Designing a minibinder for Chryseobacterium sigma-24

The target is RNA polymerase subunit sigma-24 from Chryseobacterium.

Target sequence: MFDEEKTINEILKGNLGAFQHIVKQYQNLVYSILNRMMNNDEDIEDVGQEVFIKVYDHLKSFKRESKLSTWIAKITYNVAVNYIKKNAKHQFNTIDDHSNFQFSSETPETKLIGKEFDIYINRLISELPVQYRTVITLYHLDDFSIQEIQKVTKFPEGTIKGYLFRARKLLKEKLKKDGYQ

Starting binder sequence: MSKRELKEKIFLFSVMTGNDDVQKIKEEIIKNNLDKSVEELVRYMAKRVGKESKAEEFLKIYKKITQ

Modelled complex:
């Protein structure tokens, strides 16, 4: 059983070995967010390491006004946004639901109809704009509330709800198209 | 079915039905191992959120996608 408060206190007392428990507990969350926001595996690994360095460096500043998971997700999101901005220098520095740095979605001409459901659903999600992918993953797969997503992304609650609605609508249209034909 | 696979099935149900109420019962589904089959899961979710008429439509599309 992971005792979050005890682990934080051990780290703050100088027990550096206790930090590995934070990494083990939250690495899946961190990489879930990064995989939805980024597409280069080497960069994802490097950014993930940067995230945990920042978690370690700022842990004493964690005021417990949110869950630790939410706070780590916020750090992860911010680091990923900064990475995207640096690597999208040739674009306007804007991240929205219609961002020009969205890779041209290839229609999944190689989709495996009727066989590999998990691969299929992840491919559908990857075709969404990055903001939709991020919000839908946090809400549906990482179990974040709307309020927690607001703390992570700084999007207003109405924007988050709008992104979820539009993302689900797009996915439903794709599913009906593939499922009926 | 793993917890991740279960969450993906619950997510697909939400997408197909336009219904977010299943997020409120997700922990109940996971704790009670209501994941023996996709059919049982879908019918349980549909009953809990009052969308029983949608269960057969969902299962038809799901089977088409996964065959």
């Amino acid at each position: 059983m992971f005792d979050e408060e005890k682990t934080i206190n051990e780290i703050l007392k100088g027990n550096l070995g206790a930090f590995q428990h934070i990494v083990k507990q939250y690495q899946n969350l961190v990489y879930s967010i990064l995989n939805r926001m980024m597409n280069n595996d080497e960069d994802i690994e490097d950014v993930g390491q940067e995230v945990f360095i920042k978690v370690y460096d700022h842990l004493k500043s964690f005021k417990r006004e949110s869950k630790l998971s939410t706070w780590i997700a916020k750090i992860t999101y911010n680091v990923a946004v900064n990475y995207i901005k640096k690597n999208a220098k040739h674009q306007f520095n804007t991240i929205d639901d219609h961002s020009n740095f969205q890779f041209s979605s290839e229609t999944p001409e190689t989709k495996l109809i009727g066989k590999e459901f998990d691969i299929y659903i992840n491919r559908l999600i990857s075709e969404l704009p990055v903001q939709y992918r991020t919000v839908i993953t946090l809400y549906h797969l990482d179990d974040f509330s709307i309020q927690e997503i607001q703390k992570v992304t700084k999007f207003p609650e109405g924007t988050i709800k709008g992104y979820l609605f539009r993302a689900r609508k797009l996915l439903k249209e794709k599913l009906k198209k593939d499922g009926y034909q | 079915m793993s917890k991740r696979e279960l969450k993906e099935k619950i997510f697909l149900f939400s997408v197909m039905t336009g219904n977010d109420d299943v997020q409120k019962i997700k922990e109940e589904i996971i704790k009670n191992n209501l994941d023996k089959s996709v059919e049982e899961l879908v019918r349980y979710m549909a009953k809990r959120v009052g969308k029983e008429s949608k269960a057969e439509e969902f299962l038809k599309i799901y089977k088409k996608i996964t065959q």

All structures and effects on binding described here are computed by a model, not measured.

1. What happens when S14R and M45L are made together? The variant ranks far worse than the starting design, which remains the current lead. Ser14, in the binder's first helix, only grazes target His140 and Arg168, and Met45, in its third, has no lasting contact with the target. The variant cannot be placed reliably, and this pair alone does not show which substitution is responsible.

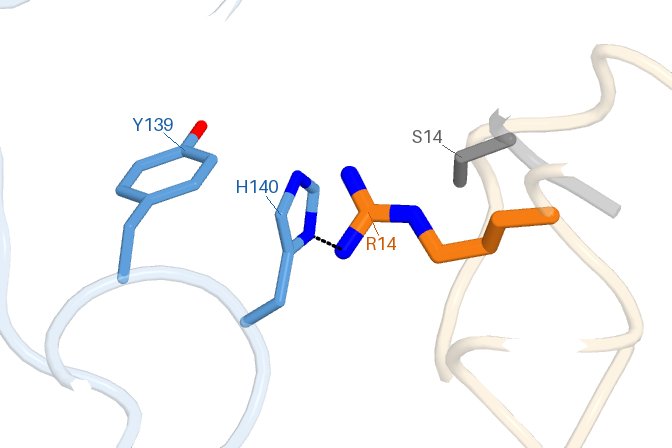
S14R beside target Tyr139 and His140, with the old side chain in gray, the new one in orange and target residues in blue. Each close-up shows one of several predicted models, with close polar atoms joined by dashes; only those that persist from model to model count as bonds in the text.

2. How does S14R fare by itself? It too is predicted to be very damaging, and again no dependable complex emerges. Arginine is therefore enough to cause a large loss. A plausible reason is that a long, positively charged side chain sits poorly near target Arg168, where the small, neutral serine fits easily.

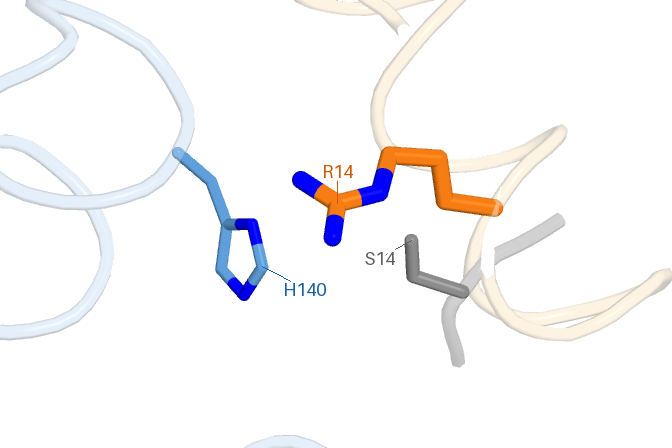
S14R beside target His140.

3. Can lysine stand in for arginine in R4K? The calculation strongly disfavors it. Binder Arg4, in helix 1, makes only glancing contact with target Asp118 and Asn122, yet with lysine the binder's placement becomes uncertain. The charge is unchanged, so arginine's reach or hydrogen-bonding geometry may matter, but such light contacts do not explain the size of the loss.

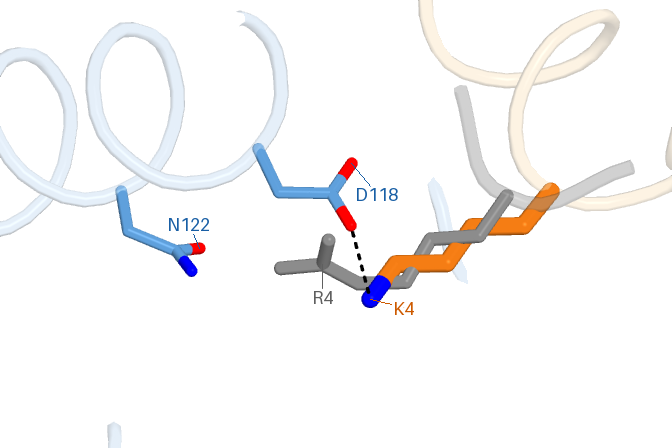
R4K with target Asp118 and Asn122.

4. What do K7R and D20P do as a pair? Predicted affinity is much lower. In helix 1, binder Lys7 rests against target Leu141 and forms a salt bridge with Asp143, while Arg7 keeps only the packing. In helix 2, Pro20 gives up the faint contacts of Asp20 with target Tyr139, His140 and Arg168. Binder Lys26 also loses its hydrogen bond to the target His140 backbone, and some packing rearranges. The lost polar contacts may contribute, though the effects of the two substitutions cannot be separated.

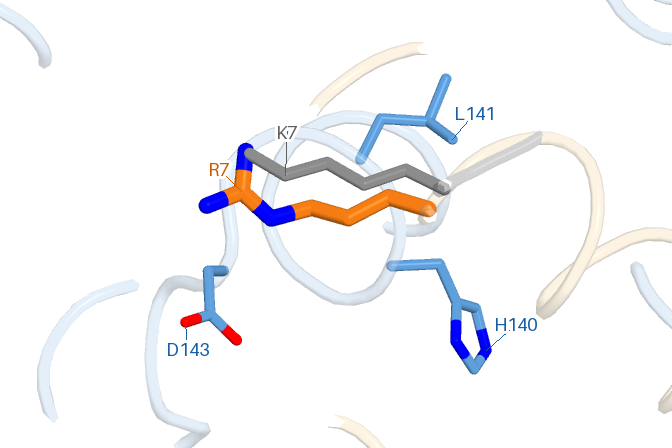
K7R with target His140, Leu141 and Asp143.

5. Does the added charge of Q23E matter? The variant is a poorer predicted binder. Binder Gln23, in helix 2, lies against target Tyr139 and His140 and hydrogen-bonds to the histidine. Glu23 merely brushes His140, and binder Val15 loses contact with target Leu175. Glutamate has nearly the same shape as glutamine, which suggests that this site prefers a neutral amide able to donate a hydrogen bond.

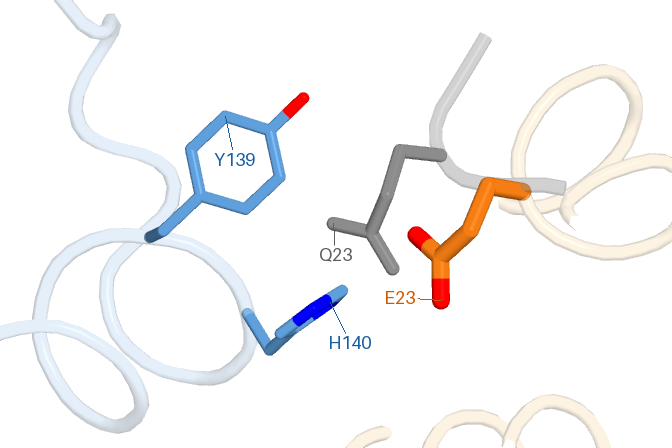
Q23E with target Tyr139 and His140.

6. What is the effect of V15D in helix 1? It ranks far worse. Binder Val15 nestles among target Arg168, Leu171, Lys172 and Leu175, whereas the aspartate variant has no convincing docked arrangement. Although the basic neighbors might seem to invite an acid, their hydrocarbon stems and the leucines probably form a greasy patch where burying a charge is costly.

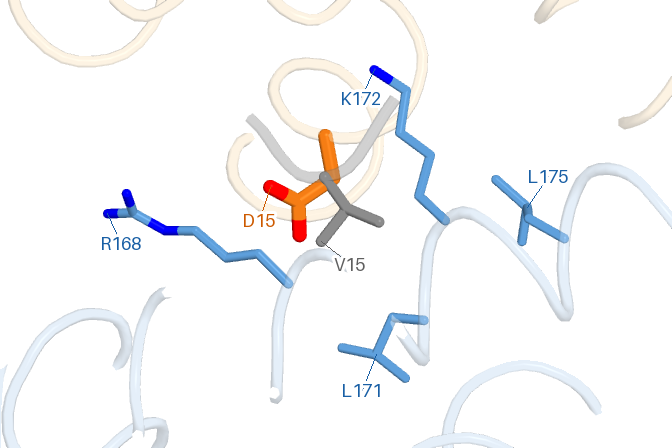
V15D among target Arg168, Leu171, Lys172 and Leu175.

7. How does the design respond to I61R? The substitution is predicted to be severely damaging. Binder Ile61, in helix 4, leans on the target loop residue Tyr180 and its neighbor Gly179. With arginine, the model cannot settle on a binding mode. A compact hydrophobic side chain likely suits this surface better than a flexible, charged one.

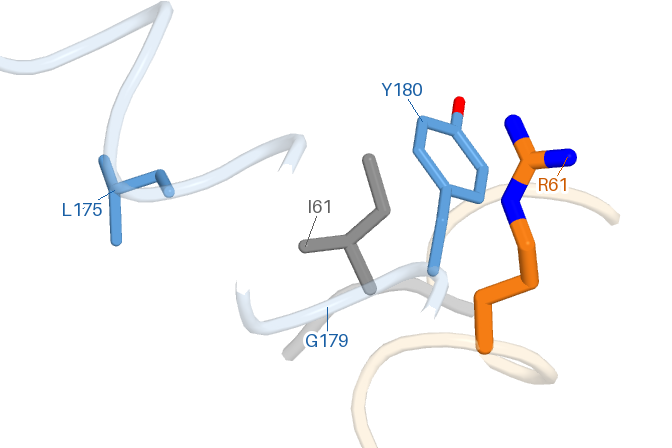
I61R with target Leu175, Gly179 and Tyr180, the variant superimposed on the earlier design's pose.

8. What comes of combining M16L and T66N? Predicted affinity is much higher, and this variant becomes the current lead. In helix 1, binder Met16 only skims target Lys172 and Leu175, while Leu16 packs against Lys176. In helix 4, Asn66 replaces threonine's packing against target Phe117 with a hydrogen bond to that residue's backbone. Binder Leu12 also trades target Leu175 for Ile121, as binder Ile61 picks up Leu175. The helices may seat better as a result, but neither substitution can be credited alone.

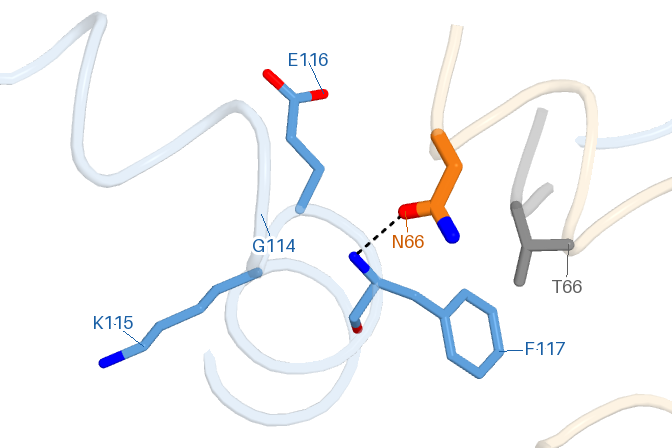
T66N with target Gly114, Lys115, Glu116 and Phe117.

9. What does S14H do to this new lead? It is predicted to be tolerated, ranking about the same, and is not kept. In the current lead, binder Ser14 hydrogen-bonds to target Arg168 through both its backbone and its side chain. His14 packs against that arginine instead. The position evidently accepts some bulk, so the earlier trouble with arginine more likely reflects its charge or length.

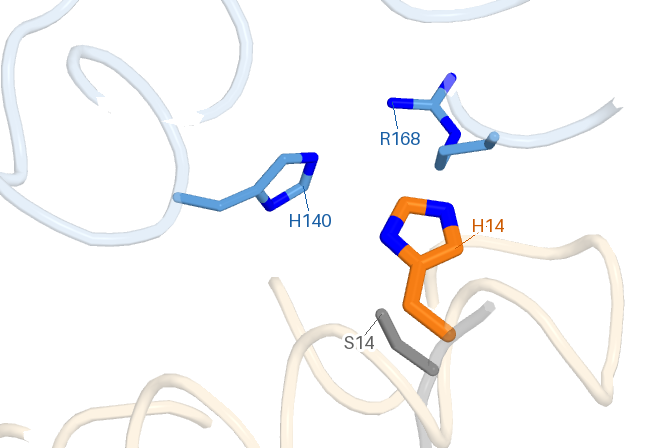
S14H with target His140 and Arg168.

10. Does trimming a helix 4 side chain with I65V make a difference? Predicted affinity is essentially unchanged, and isoleucine stays. Binder Ile65 contacts target Phe117 and Tyr120, and Val65 holds both while adding Glu116. Elsewhere, binder Ile61 gains target Tyr120, but binder Glu57 loses a salt bridge to target Lys176 and binder Lys64 leaves target Gly179. Either branched hydrophobic residue appears adequate here.

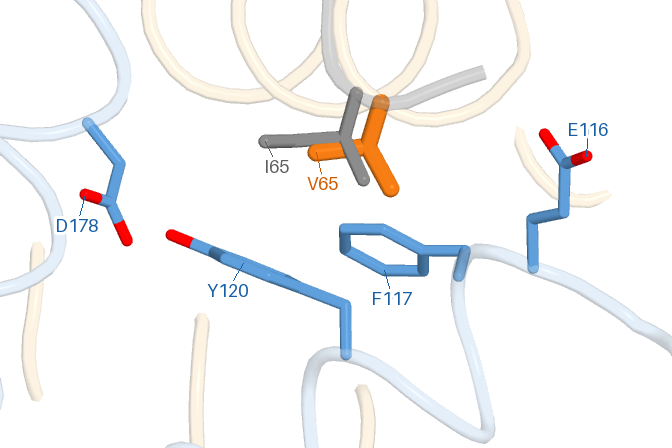
I65V with target Glu116, Phe117, Tyr120 and Asp178.

11. How does K9Y perform alongside S14R? The pair is strongly disfavored. In helix 1, Tyr9 preserves the packing of Lys9 against target Phe117 but gives up a salt bridge with Asp118. Binder Arg14 replaces serine's hydrogen bonds to target Arg168 with a close approach between positive charges. That repulsion fits the earlier S14R results, although this variant alone cannot reveal what the tyrosine contributes.

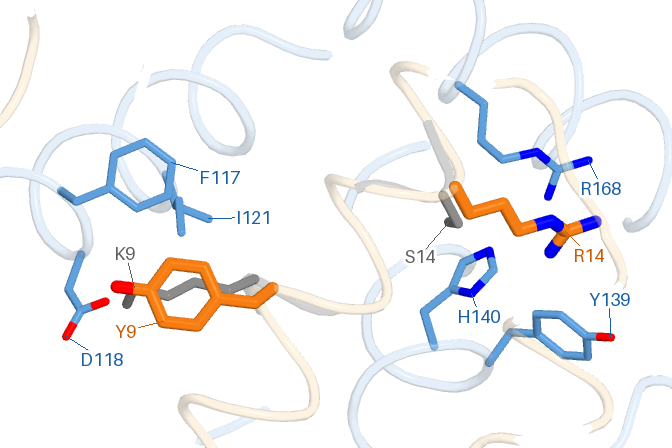
K9Y and S14R with target Phe117, Asp118, Ile121, Tyr139, His140 and Arg168.

12. What if F11S puts a small polar residue in helix 1? The result is a far poorer predicted binder. Binder Phe11 fits against target Ile136, His140 and Leu171, while Ser11 offers a hydrogen bond to the His140 backbone. The binder shifts, and its Val15, Glu57 and Ile61 lose contacts with target Lys172, Lys176 and Gly179, respectively. The ring seems to be a hydrophobic anchor that the new hydrogen bond cannot replace.

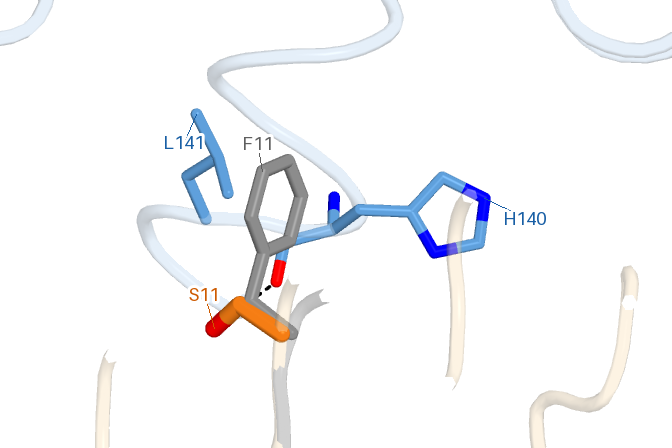
F11S with target His140 and Leu141, the old binder superimposed on the new pose.

13. Where does E8L with Y44D rank? It falls far below the current lead. Binder Glu8, in helix 1, forms a salt bridge with target Arg36 and touches Ile121 and Leu141, while Tyr44, in helix 3, has no consistent target contact. The variant yields no trustworthy complex. Leucine cannot make the salt bridge, and aspartate could destabilize the binder's own helix, so either substitution might be at fault.

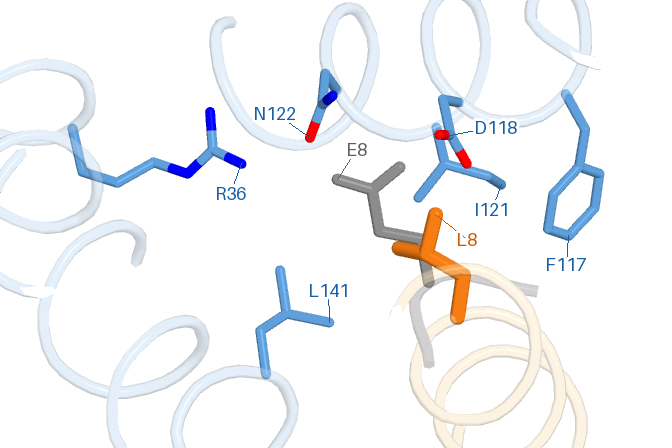
E8L with target Arg36, Phe117, Asp118, Ile121, Asn122 and Leu141.

14. What about E5I with K7R, both in helix 1? Predicted affinity drops sharply. Replacing binder Glu5 removes a negative charge near target Asp118, which should help in principle. Binder Lys7, however, packs against target Leu141, hydrogen-bonds to its backbone and pairs with Asp143. The variant's position is too uncertain to read new contacts. K7R is common to this loss and an earlier one, making it a suspect, but it is not tested alone.

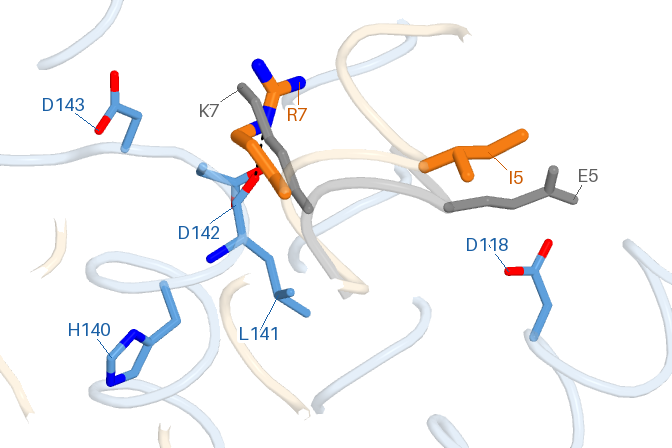
K7R and E5I with target Asp118, His140, Leu141, Asp142 and Asp143.

15. How does K9Y do on its own? It is predicted to be advantageous and joins M16L and T66N in the current lead. Binder Tyr9 lies against target Phe117 as lysine did, without the salt bridge to Asp118. Binder Glu8 and Lys26 gain packing against target Asp118 and Asp143, respectively, while binder Glu57 and Ile61 lose their links to target Lys176 and Gly179. An aromatic partner for Phe117 may be worth more than the lost salt bridges. The result also points to S14R as the damaging member of the earlier pair.

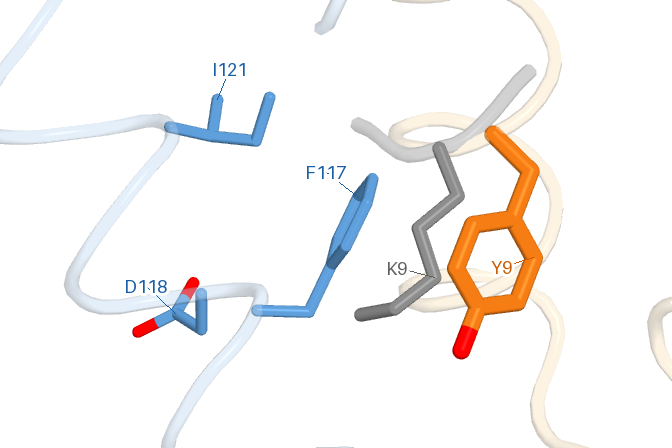
K9Y with target Phe117, Asp118 and Ile121.

16. What happens when E5L and E8K replace two acids in helix 1? The variant ranks far worse. Binder Glu5 hardly reaches target Gly114, whereas Leu5 packs against Phe117. Binder Lys8 retains glutamate's packing against target Phe117 and Asp118, turns repulsion with Asp118 into a salt bridge and hydrogen-bonds to Asn122, but it also approaches the positive Arg36. The binder shifts, gaining some packing while its Asp20 and Gln23 lose hydrogen bonds to target Tyr139. Attractive local contacts may come at the expense of the wider fit, with neither substitution clearly responsible.

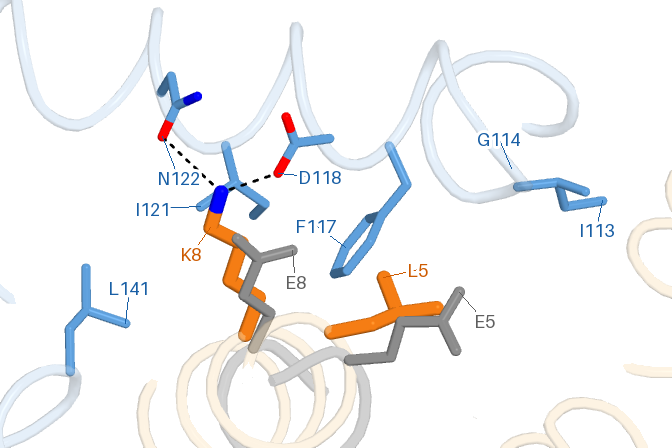
E8K and E5L with target Ile113, Gly114, Phe117, Asp118, Ile121, Asn122 and Leu141.

17. Does E57L in helix 4 alter the ranking? It comes out about level, so glutamate is retained. Binder Glu57 has no persistent target partner in the current lead, while Leu57 rests against target Tyr180 and Gln181. Those residues end the target chain and may be too mobile or exposed for the extra packing to count for much.

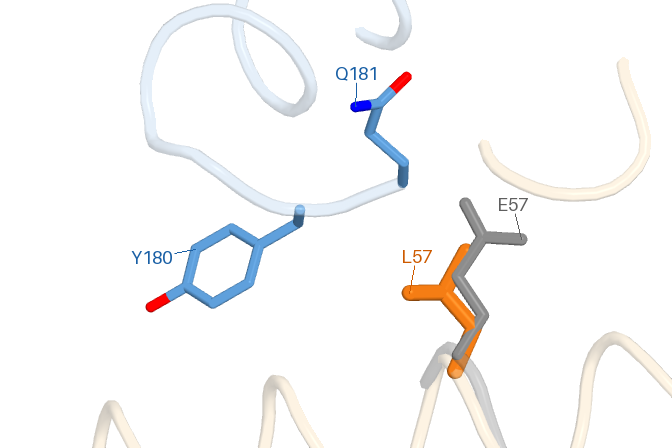
E57L with target Tyr180 and Gln181.

18. What does moving a side-chain branch with L16I do? The substitution is predicted to be tolerated, with no clear gain, and leucine stays. Both versions of this helix 1 residue hydrogen-bond to target Lys172 through the binder's backbone, a contact that presumably depends little on which isomer is present.

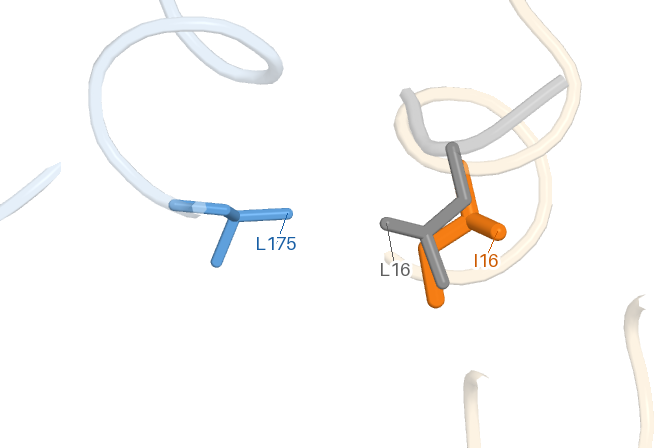
L16I beside target Leu175.

The best design overall carries K9Y, M16L and T66N. It is a far better predicted binder than the starting design, and its interface is modelled with confidence.

Final binder sequence: MSKRELKEYIFLFSVLTGNDDVQKIKEEIIKNNLDKSVEELVRYMAKRVGKESKAEEFLKIYKKINQ

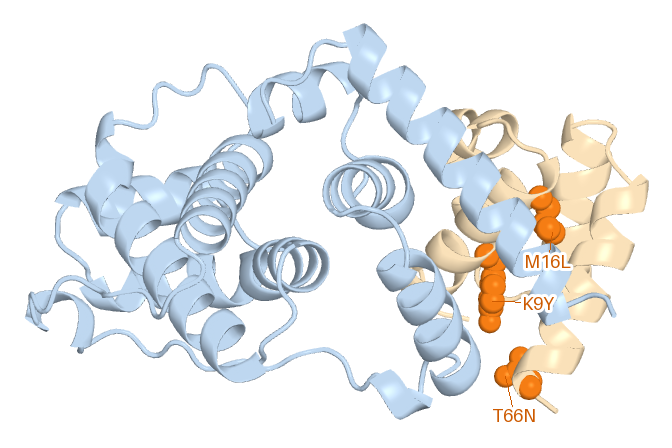
The whole final complex, with the target in pale blue, the binder in pale orange and the side chains changed by K9Y, M16L and T66N as orange spheres.

For this target, the predictions favor a hydrophobic center on binder helix 1. Position 11 suits a large ring such as phenylalanine, which meets target Ile121, Ile125, Ile136, His140 and Leu171. Position 15 suits a compact nonpolar residue against target Leu171 and Lys172. Target Phe117 is surrounded by binder Tyr9, Leu12, Tyr62 and Ile65, with tyrosine preferred to lysine at position 9, and the hydrophobic binder Ile61 covers target Tyr180. Binder Leu16 and Asn66 are favored as a pair, although the asparagine's hydrogen bond is not evident in the final model.

Around that center, the predictions favor keeping specific polar partners: binder Arg4 with target Asp118, binder Lys7 with target Asp143, binder Asp20 with target Tyr139, and the neutral binder Gln23 with target Tyr139 and His140. The evidence for Lys7 and Asp20, like that for keeping binder Glu5 and Glu8, comes only from paired substitutions. Histidine at binder position 14, isoleucine at 16, leucine at 57 and valine at 65 are tolerated without a predicted benefit. The calculations argue against charges at binder positions 15 and 61, a small polar residue at 11, arginine at 14, glutamate at 23, and even the seemingly mild exchange of arginine for lysine at 4.